# Fitting an antibody to a charged face of a DUF1330 protein

How can an antibody grip a surface where acidic and basic side chains mingle with greasy patches and exposed backbone? Burying a polar group costs it its water, so it needs a new partner. That is the problem at this site on a DUF1330 domain-containing protein from the Bacteroidota/Chlorobiota group.

Target: MIYWTQLIYVREGQEEVFHQFEDVVIPLIETYNGRLLFRIRPTEDSYIGQPIEKPYEVHLVEFDTEQDFIAFSHDESRKQFLPLKEQSVETSILIQGVRL

Starting antibody Fv: VH: QVQLQQSGGGSVKPGGSLKLSCSASGFNIVQNRMSWVRQTPEKRLEWVASMFELESEYYPDTVKGRFTISRDTVKNIVYLQMSSLRSEDTAMYYCVRKLFYLDYWGQGTTVTVSS VL: DVLLTQTPLSLPVSLGEQASISCRSSQSLLLSGGVAYLEWYLQKPGQSPKLLIYKASKRASGVPDRFSGSGSGTDFTLKISRVEAEDLGIYYCFQNNYGPKTFGGGTKLEIK

Backbone model:
């Protein structure tokens, strides 16, 4: 099991484009032996401390293997929609881990 | 401290190929938007490739299918593979790193395409 | 594609004078309640371009407060309140609201 935490920073005013990208890409996770364990969109009141820039969304994703994640990232239909990601995502912090 | 060391430029005839390299230090290229921007002899700037996270490549139509951005995440190197080169591809090519509103440009690598 | 037109192409100034550079977009850079992702870059002689202004009006880290950006929609302006020798070079505007990302043609700031 490989786990990915993703802190996603969306360009202001491009939220709908980002949602369009998510509508295409998130369903693909299951076809590559992955699972979206949670997906949250924090509100202003969600932040108790602010040592880093506030992300727009936070995802926790699980894949059976690293090879499954790599296959997901190279999916041809996902590649068709990467322009939506380029348009909408300012940056992200991507953390790989394992469950203890 | 952030550093970008560019190499791989040169002269080539039309239809030829070149591979540019951008060696990064002081940050992880995976966690940053890495781009290639070119400056023509007329001093026009054009964005030609970006890569962000794992294998998220983007190109304008002017170079799509001819240019490929890639990387070696172990060596922390970004590449631009250029093929089917044309005279209008003659330019100074910059490797660019961006994280939020912090940017860093390499010193540039000259590519000349002429008969 | 979004065309950015800069005026003037060349701007001679005396040190200590104010300078003003215009960038006009062929399309509005304000979508439904969105932000203008318009940036300004300076390329000093013999150097690479460097970010000065982002989101039309916000100064990048380390940029002196004599630089200011303004504008919305199709019309954007970069002002330098008191030109110094280190401000000389070519200024470019850049839009990232619409793909493909595009640059303006440049404005050369030079000594009279």
């Amino acid at each position: 099991m490989i786990y990915w935490t993703q802190l996603i920073y969306v360009r202001e005013g491009q939220e709908e484009v980002f949602h369009q990208f998510e509508d295409v890409v998130i369903p693909l996770i299951e076809t590559y032996n992955g699972r979206l364990l949670f997906r949250i969109r924090p509100t202003e009141d969600s932040y108790i401390g602010q040592p880093i820039e506030k992300p727009y969304e936070v995802h926790l994703v699980e894949f059976d293997t690293e090879q499954d994640f790599i296959a997901f990232s190279h999916d041809e239909s996902r590649k068709q929609f990467l322009p939506l990601k380029e348009q909408s995502v300012e940056t992200s912090i991507l953390i790989q881990g394992v469950r203890l | 401290q952030v550093q970008l060391q560019q190499s791989g430029g040169g002269s080539v005839k039309p239809g030829g190929s070149l591979k540019l390299s951008c060696s990064a230090s002081g940050f992880n290229i995976v966690q940053n938007r890495m781009s290639w921007v070119r400056q023509t002899p007329e001093k026009r700037l054009e964005w030609v490739a970006s890569m962000f996270e794992l294998e998220s490549e983007y190109y304008p139509d002017t170079v799509k299918g001819r240019f490929t951005i890639s990387r070696d995440t172990v060596k922390n190197i970004v590449y631009l593979q250029m093929s089917s080169l044309r005279s209008e591809d003659t330019a100074m090519y910059y490797c660019v790193r961006k994280l939020f509103y912090l940017d860093y440009w390499g010193q540039g690598t000259t590519v000349t395409v002429s008969s | 594609d979004v065309l950015l037109t800069q005026t003037p192409l060349s701007l001679p100034v005396s040190l200590g004078e104010q300078a003003s550079i215009s960038c006009r977009s062929s399309q509005s850079l304000l979508l439904s309640g969105g932000v203008a992702y318009l940036e300004w870059y300076l390329q000093k002689p013999g150097q690479s371009p460097k970010l000065l202004i982002y989101k039309a009006s916000k100064r990048a880290s380390g940029v002196p407060d004599r630089f200011s950006g303004s504008g919305s929609g199709t019309d954007f302006t970069l002002k330098i309140s008191r030109v110094e020798a280190e401000d000389l070079g070519i200024y470019y505007c850049f839009q990232n609201n619409y793909g493909p990302k595009t640059f303006g043609g440049g404005t050369k700031l030079e000594i009279k």

All structures and binding effects here come from computation, not measurement. Numbering runs sequentially along each chain. Antibody residues are marked heavy or light, and unmarked residues belong to the target. Each design is compared with the working design, the best so far.

## Light Y37H and N96S

Light Tyr37, in CDR-L1, rests on target Arg11 and hydrogen-bonds to the Glu12 backbone, while light Asn96, in CDR-L3, bonds to Arg11 through its own backbone. What happens with histidine and serine here?

The design ranks lower. No reliable binding arrangement emerges, and the two effects cannot be separated.

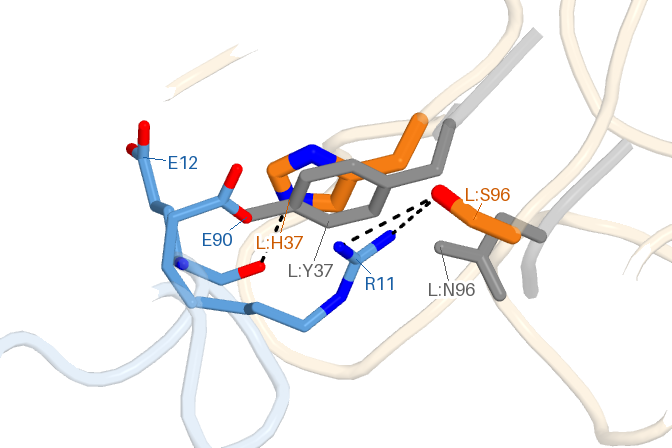
Light Y37H and N96S near Arg11, Glu12 and Glu90, with old side chains gray, new ones orange and target residues blue. Dashes in these pictures mark polar contacts in a single prediction; the text follows the consensus of the predictions, so the two can differ.

## Heavy E55G

Heavy Glu55, in CDR-H2, lies against His74 of a target helix. Does removing its side chain matter?

Predicted binding is essentially unchanged, and the working design stays. Glycine makes no lasting contact, suggesting that the His74 contact contributes little.

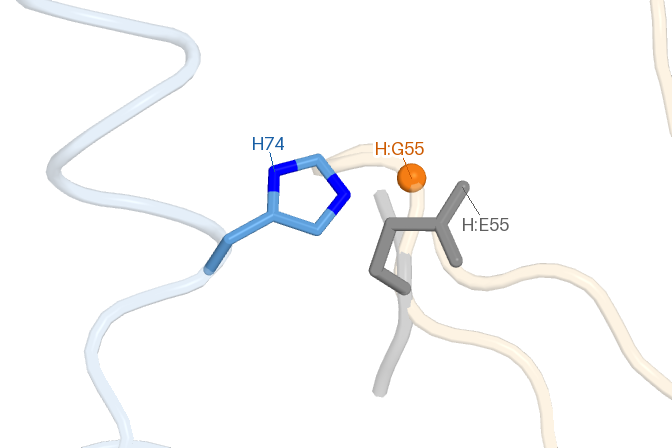
Heavy E55G beside His74.

## Light Y37R

Can arginine take over light Tyr37's contacts with Arg11 and the Glu12 backbone?

This design ranks far lower. Its placement is uncertain, but losing the ring and bringing a positive charge near Arg11 could both be costly.

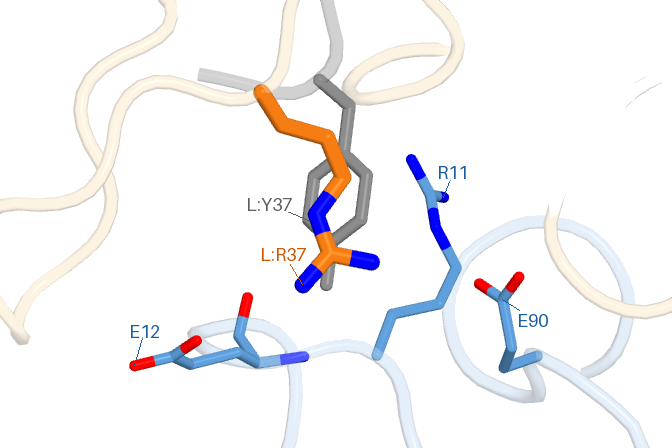
Light Y37R overlaid on the earlier complex, with Arg11, Glu12 and Glu90.

## Heavy R33Y

Heavy Arg33, in CDR-H1, forms a salt bridge with Glu86 and hydrogen-bonds to the backbone of Val89 and Glu90. How does tyrosine compare?

The replacement is predicted to boost binding and enters the working design. Tyrosine holds no consistent contact, but backbone hydrogen bonds appear elsewhere: heavy Gln31 with Leu94, heavy Lys98 with Glu90, and heavy Leu99 with Thr91. Removing arginine may let the loops settle against this target strand.

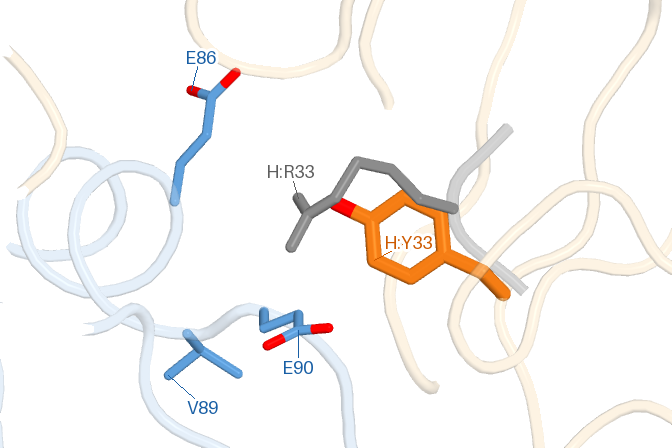
Heavy R33Y with Glu86, Val89 and Glu90.

## Heavy F100M

Heavy Phe100, in CDR-H3, sits against the target's Tyr9, Glu53 and Thr91. What does flexible methionine do there?

Predicted binding is greatly reduced. Methionine reaches only Tyr9, and the three newly gained strand bonds disappear. The broad, rigid ring probably steadies the loop.

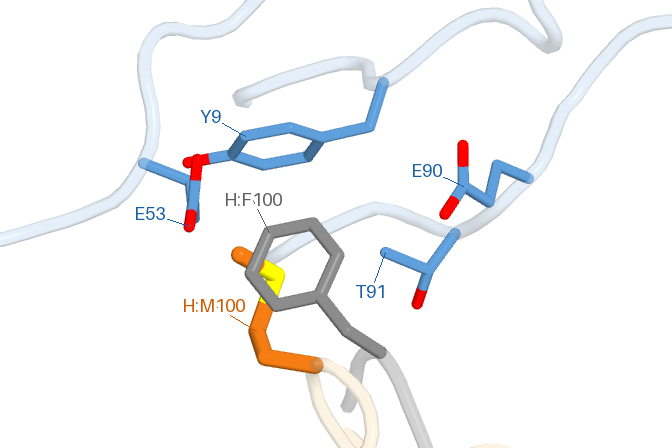
Heavy F100M with target Tyr9, Glu53, Glu90 and Thr91.

## Heavy L54I and light G33K

Heavy Leu54 nestles against Trp4 and Phe69, while light Gly33 grazes Glu12 and Gly13. How do isoleucine and lysine fare?

The pair is inferior by the score. Isoleucine touches Phe69 and Ser73 but leaves Trp4, and lysine forms a salt bridge with Glu15. The added charge pair may not repay the altered packing, though either replacement could be responsible.

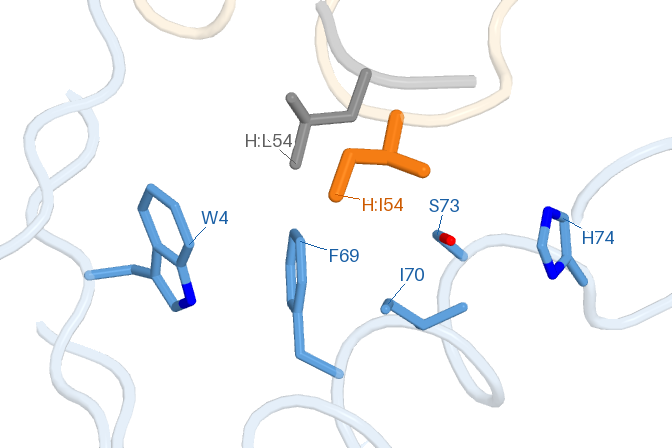
Heavy L54I with Trp4, Phe69, Ile70, Ser73 and His74.

## Light Y37T

Light Tyr37 now touches Glu90 as well as Arg11 and the Glu12 backbone. Is threonine's hydroxyl an adequate substitute?

The design ranks much lower. Threonine makes no stable contact, the antibody shifts, and light Lys55 loses its salt bridge with Glu90. Threonine seems too short to span the gap.

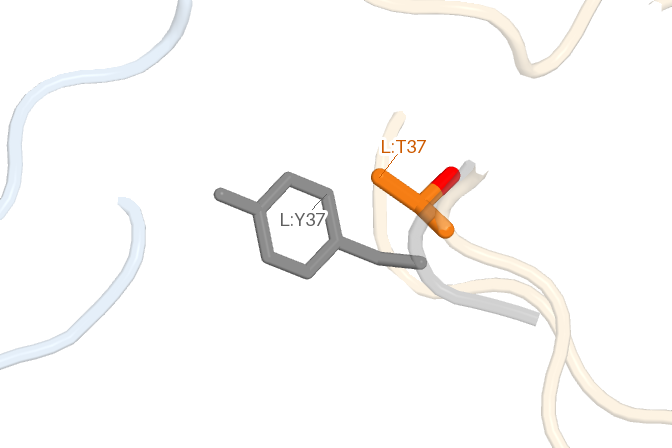
Light Y37T, with the earlier antibody overlaid on the new arrangement and no target residue near enough to draw.

## Heavy Q31Y and F52G

Heavy Gln31 pairs backbone to backbone with Leu94, and heavy Phe52 leans on Lys85. What follows from adding one ring and removing the other?

Together they are predicted to diminish binding sharply. Tyrosine contacts Trp4, Leu94 and Gln96 but lacks the backbone pairing, and glycine leaves Lys85. Lost pairing or a looser CDR-H2 could explain the drop.

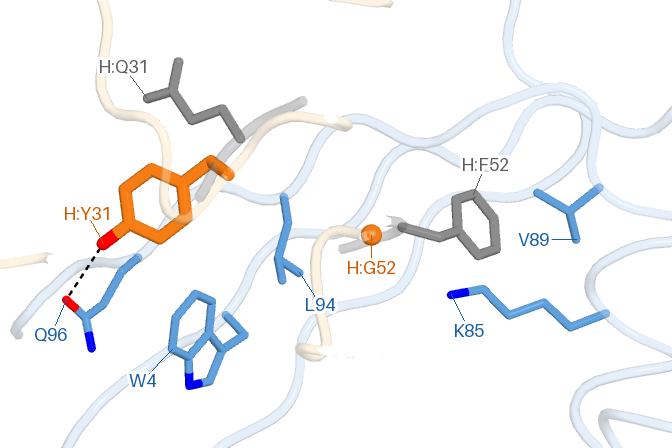
Heavy Q31Y and F52G with Trp4, Lys85, Val89, Leu94 and Gln96.

## Heavy S56N and light N96Y

Heavy Ser56 only brushes Leu82, and light Asn96 has its backbone bond to Arg11. What do larger side chains bring?

The result is far inferior by the score. Asparagine bonds to Arg78 and tyrosine adds packing on Arg11, but heavy Lys98 and Leu99 lose their strand bonds. The extra bulk may unseat CDR-H3.

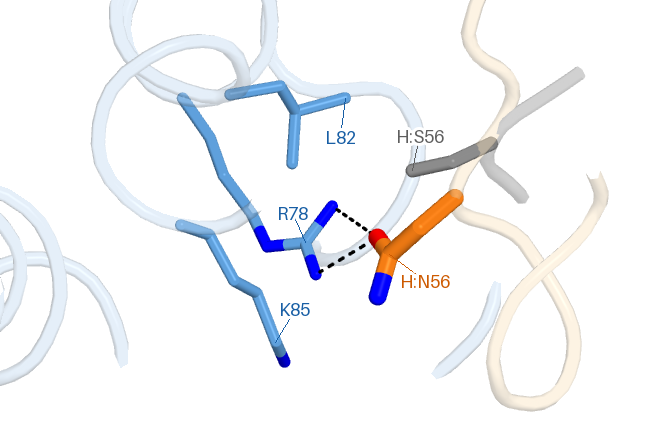
Heavy S56N with Arg78, Leu82 and Lys85.

## Light N97V and G99L

In CDR-L3, light Asn97 skims Arg11 and light Gly99 has no regular partner. How does a more hydrophobic loop perform?

Predicted binding is improved, and both replacements join the working design. Valine meets Gln87, leucine covers Leu82 and Glu86, and the heavy chain gains hydrogen bonds to Ser73, His74 and Lys85. Filling space beside the helix plausibly helps, although neither replacement can be credited alone.

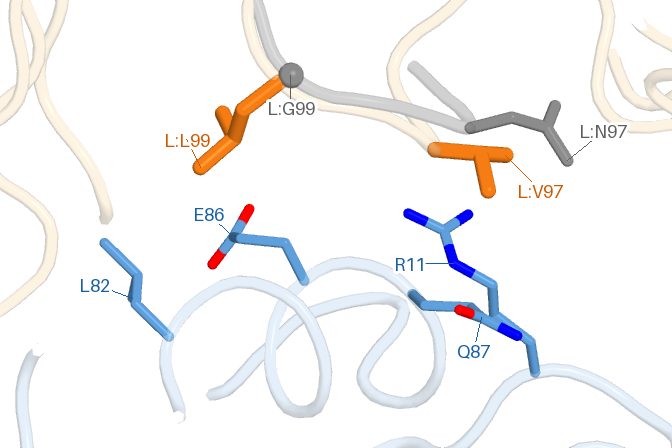
Light N97V and G99L with Arg11, Leu82, Glu86 and Gln87, the earlier antibody overlaid on the new arrangement.

## Heavy Q31I and E55G

Heavy Gln31 pairs with the Leu94 backbone, and heavy Glu55 now bonds to His74 through its own backbone. What if they become isoleucine and glycine?

This design ranks lower. Isoleucine presses against Leu94 without the pairing, and glycine scarcely reaches Ser73 and His74. Hydrophobic contact may be a poor trade for those bonds.

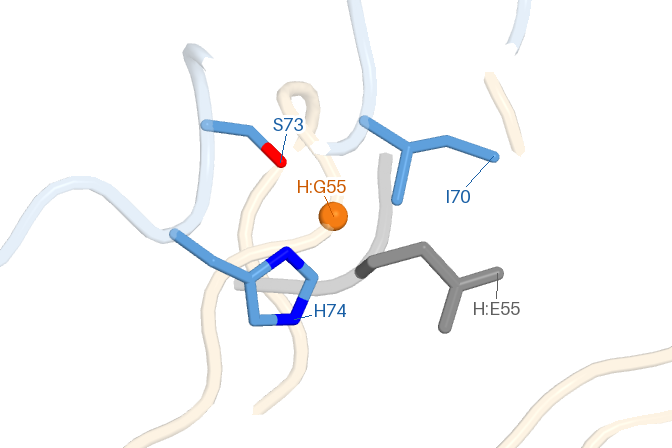
Heavy E55G with Ile70, Ser73 and His74.

## Heavy E53D and light G33N

Heavy Glu53 forms salt bridges with Arg78 and Lys85 and touches Leu94, while light Gly33 lies just beside Glu12 and Gly13. What do aspartate and asparagine change?

Predicted binding is heavily reduced. Aspartate keeps both bridges but loses Leu94, asparagine adds no contact, and light Ser32 loses its bond to Gln14. Either shorter reach or the loss of glycine's flexibility could be the cause.

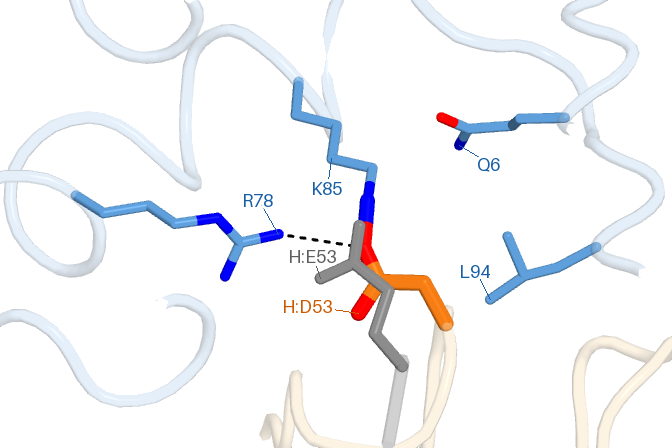
Heavy E53D with Gln6, Arg78, Lys85 and Leu94.

## Light N96L

Light Asn96 bonds to Arg11 through its backbone. Does the identity of its side chain matter?

Leucine is predicted to diminish binding greatly. It keeps the bond and adds packing on Arg11, but the antibody moves, losing the backbone pairing with Leu94 and the salt bridge to Arg78. Asparagine may help set the loop's shape, which would fit the earlier serine and tyrosine designs.

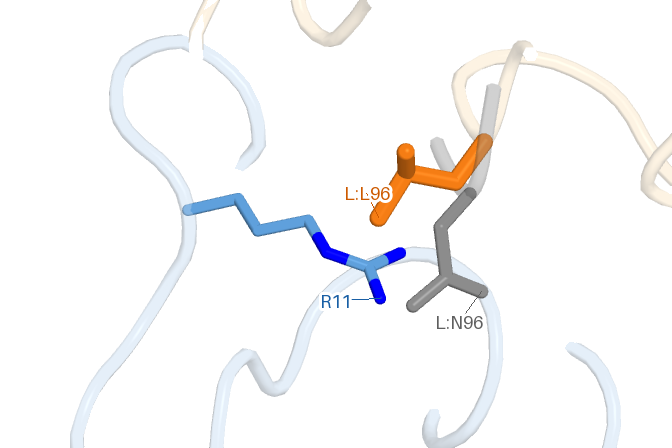
Light N96L beside Arg11, the earlier antibody overlaid on the new arrangement.

## Heavy E55G, on the current working design

With heavy Glu55's backbone bonded to His74, what does glycine do by itself?

The design ranks about level and is not carried forward. The bond disappears, while heavy Leu54 gains contact with Leu94. This points to heavy Q31I as the likely liability in the earlier pair.

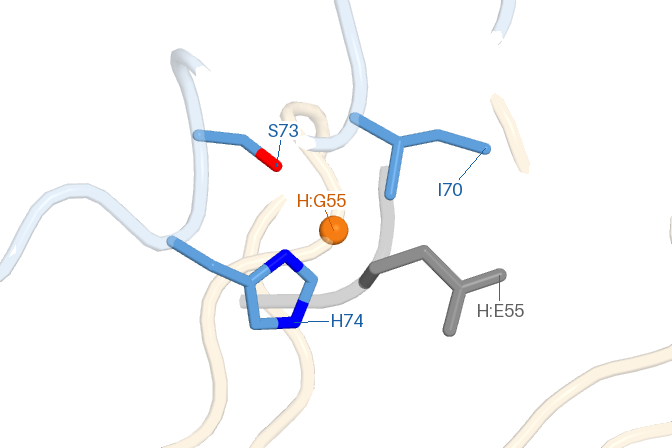
Heavy E55G alone, with Ile70, Ser73 and His74.

## Heavy F100N

Heavy Phe100 lies across Tyr9, Glu90 and Thr91. How does a small amide suit these partly polar neighbors?

It is far inferior by the score. No dependable arrangement is predicted, but the outcome, like methionine's, suggests a need for the ring's broad surface.

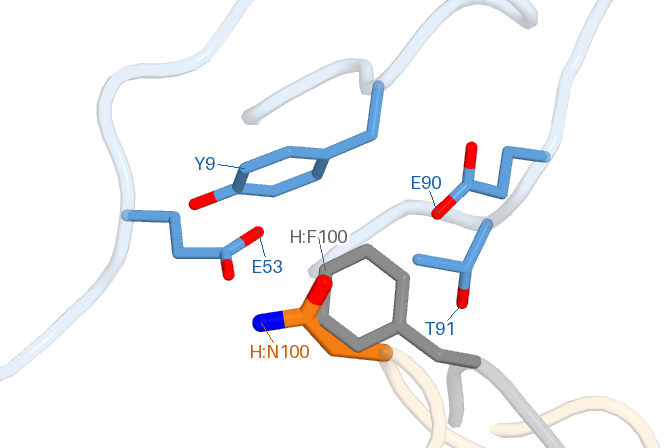
Heavy F100N with target Tyr9, Glu53, Glu90 and Thr91.

## Light S32Y

Light Ser32, in CDR-L1, hydrogen-bonds to Gln14 and the Gly13 backbone. What happens when its hydroxyl sits on a ring?

Predicted binding is much reduced. Tyrosine rests on Gly13 and makes neither bond, probably because its hydroxyl extends too far.

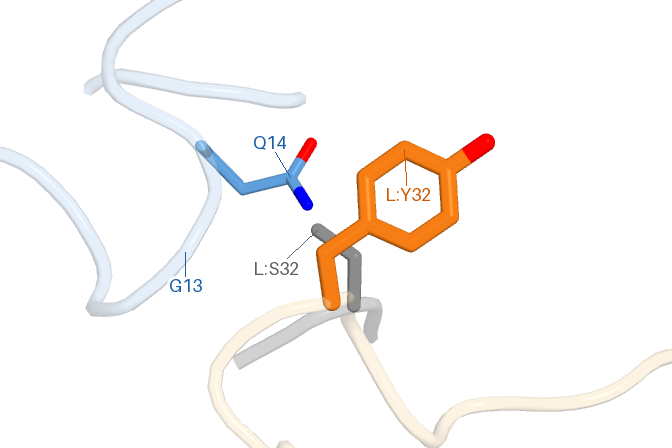
Light S32Y with Gly13 and Gln14.

## Heavy L54F and light Y37K

Heavy Leu54 contacts Trp4, Phe69 and Ile70 and bonds to Ser73 through its backbone. Light Tyr37 still holds Arg11 and Glu12. How do phenylalanine and lysine compare?

The pair ranks lower. Phenylalanine spreads over a patch including Trp4, Phe69 and Phe72, and lysine forms a salt bridge with Glu90, but the antibody shifts and loses its Leu94 pairing. Giving up light Tyr37 is a plausible cause, given the other replacements there, though this design cannot isolate it.

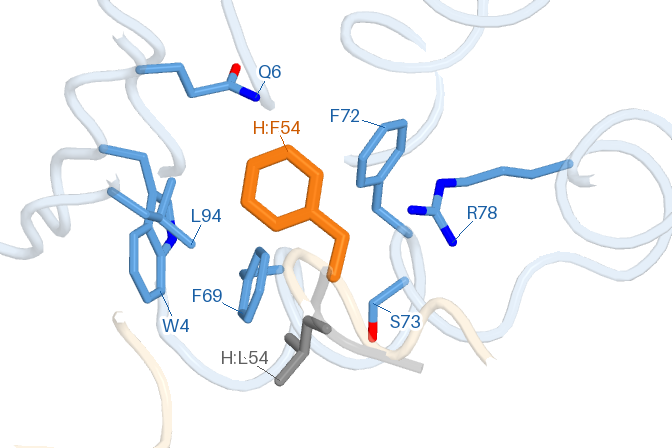
Heavy L54F with Trp4, Gln6, Phe69, Phe72, Ser73, Arg78 and Leu94, the earlier antibody overlaid on the new arrangement.

## Heavy F52D

Heavy Phe52 now makes only glancing contact with Lys85. What does an acid do in its place?

The design is superior by the score and becomes the working design. Aspartate forms a salt bridge with Lys85, though heavy Tyr33 loses its bond to that lysine and heavy Glu53 its bridge to Arg78. A direct charge partner appears more useful than an underused ring, and the glycine tried earlier offered neither.

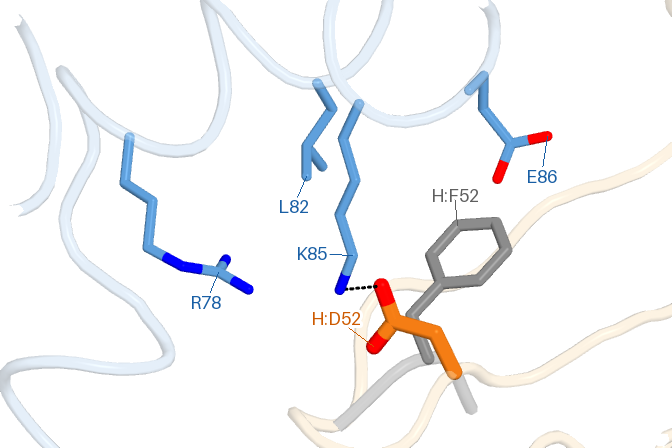
Heavy F52D with Arg78, Leu82, Lys85 and Glu86.

## What does this target want from a binder?

The best design carries heavy R33Y and F52D with light N97V and G99L. It ranks far higher than the start, and its interface is predicted with confidence.

Final design: VH: QVQLQQSGGGSVKPGGSLKLSCSASGFNIVQNYMSWVRQTPEKRLEWVASMDELESEYYPDTVKGRFTISRDTVKNIVYLQMSSLRSEDTAMYYCVRKLFYLDYWGQGTTVTVSS VL: DVLLTQTPLSLPVSLGEQASISCRSSQSLLLSGGVAYLEWYLQKPGQSPKLLIYKASKRASGVPDRFSGSGSGTDFTLKISRVEAEDLGIYYCFQNVYLPKTFGGGTKLEIK

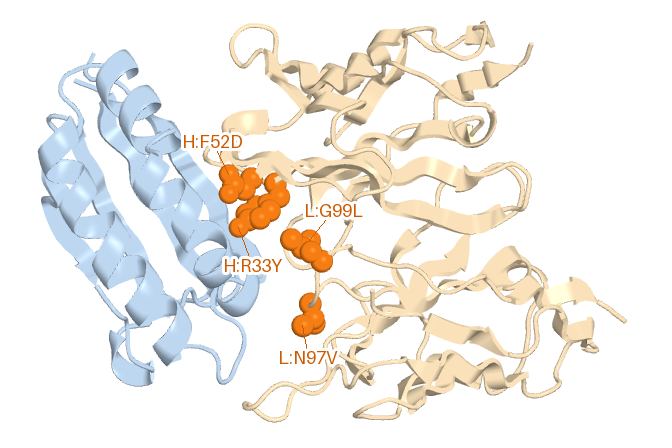
The final complex, target pale blue and antibody pale orange, with side chains that differ from the start as orange spheres.

The predictions favor backbone hydrogen bonds to the strand from Glu90 to Leu94, supplied by heavy Gln31, Lys98 and Leu99, with the aromatic heavy Phe100 against Tyr9 and Thr91. They favor acids at heavy 52 and 53 facing Lys85, while hydrophobic heavy Leu54 covers Phe69. The loop from Arg11 to Gln14 is best served by the ring and hydroxyl of light Tyr37, the small polar light Ser32, and light Asn96.

Tyrosine at heavy 33 and the hydrophobic pair at light 97 and 99 are also favored, though none keeps a prominent contact in the final model. Heavy 55 tolerates glycine.

The predictions disfavor removing the rings at heavy 100 and light 37, adding bulk at light 32 or 96, and gaining local contacts at the expense of the strand's backbone bonds.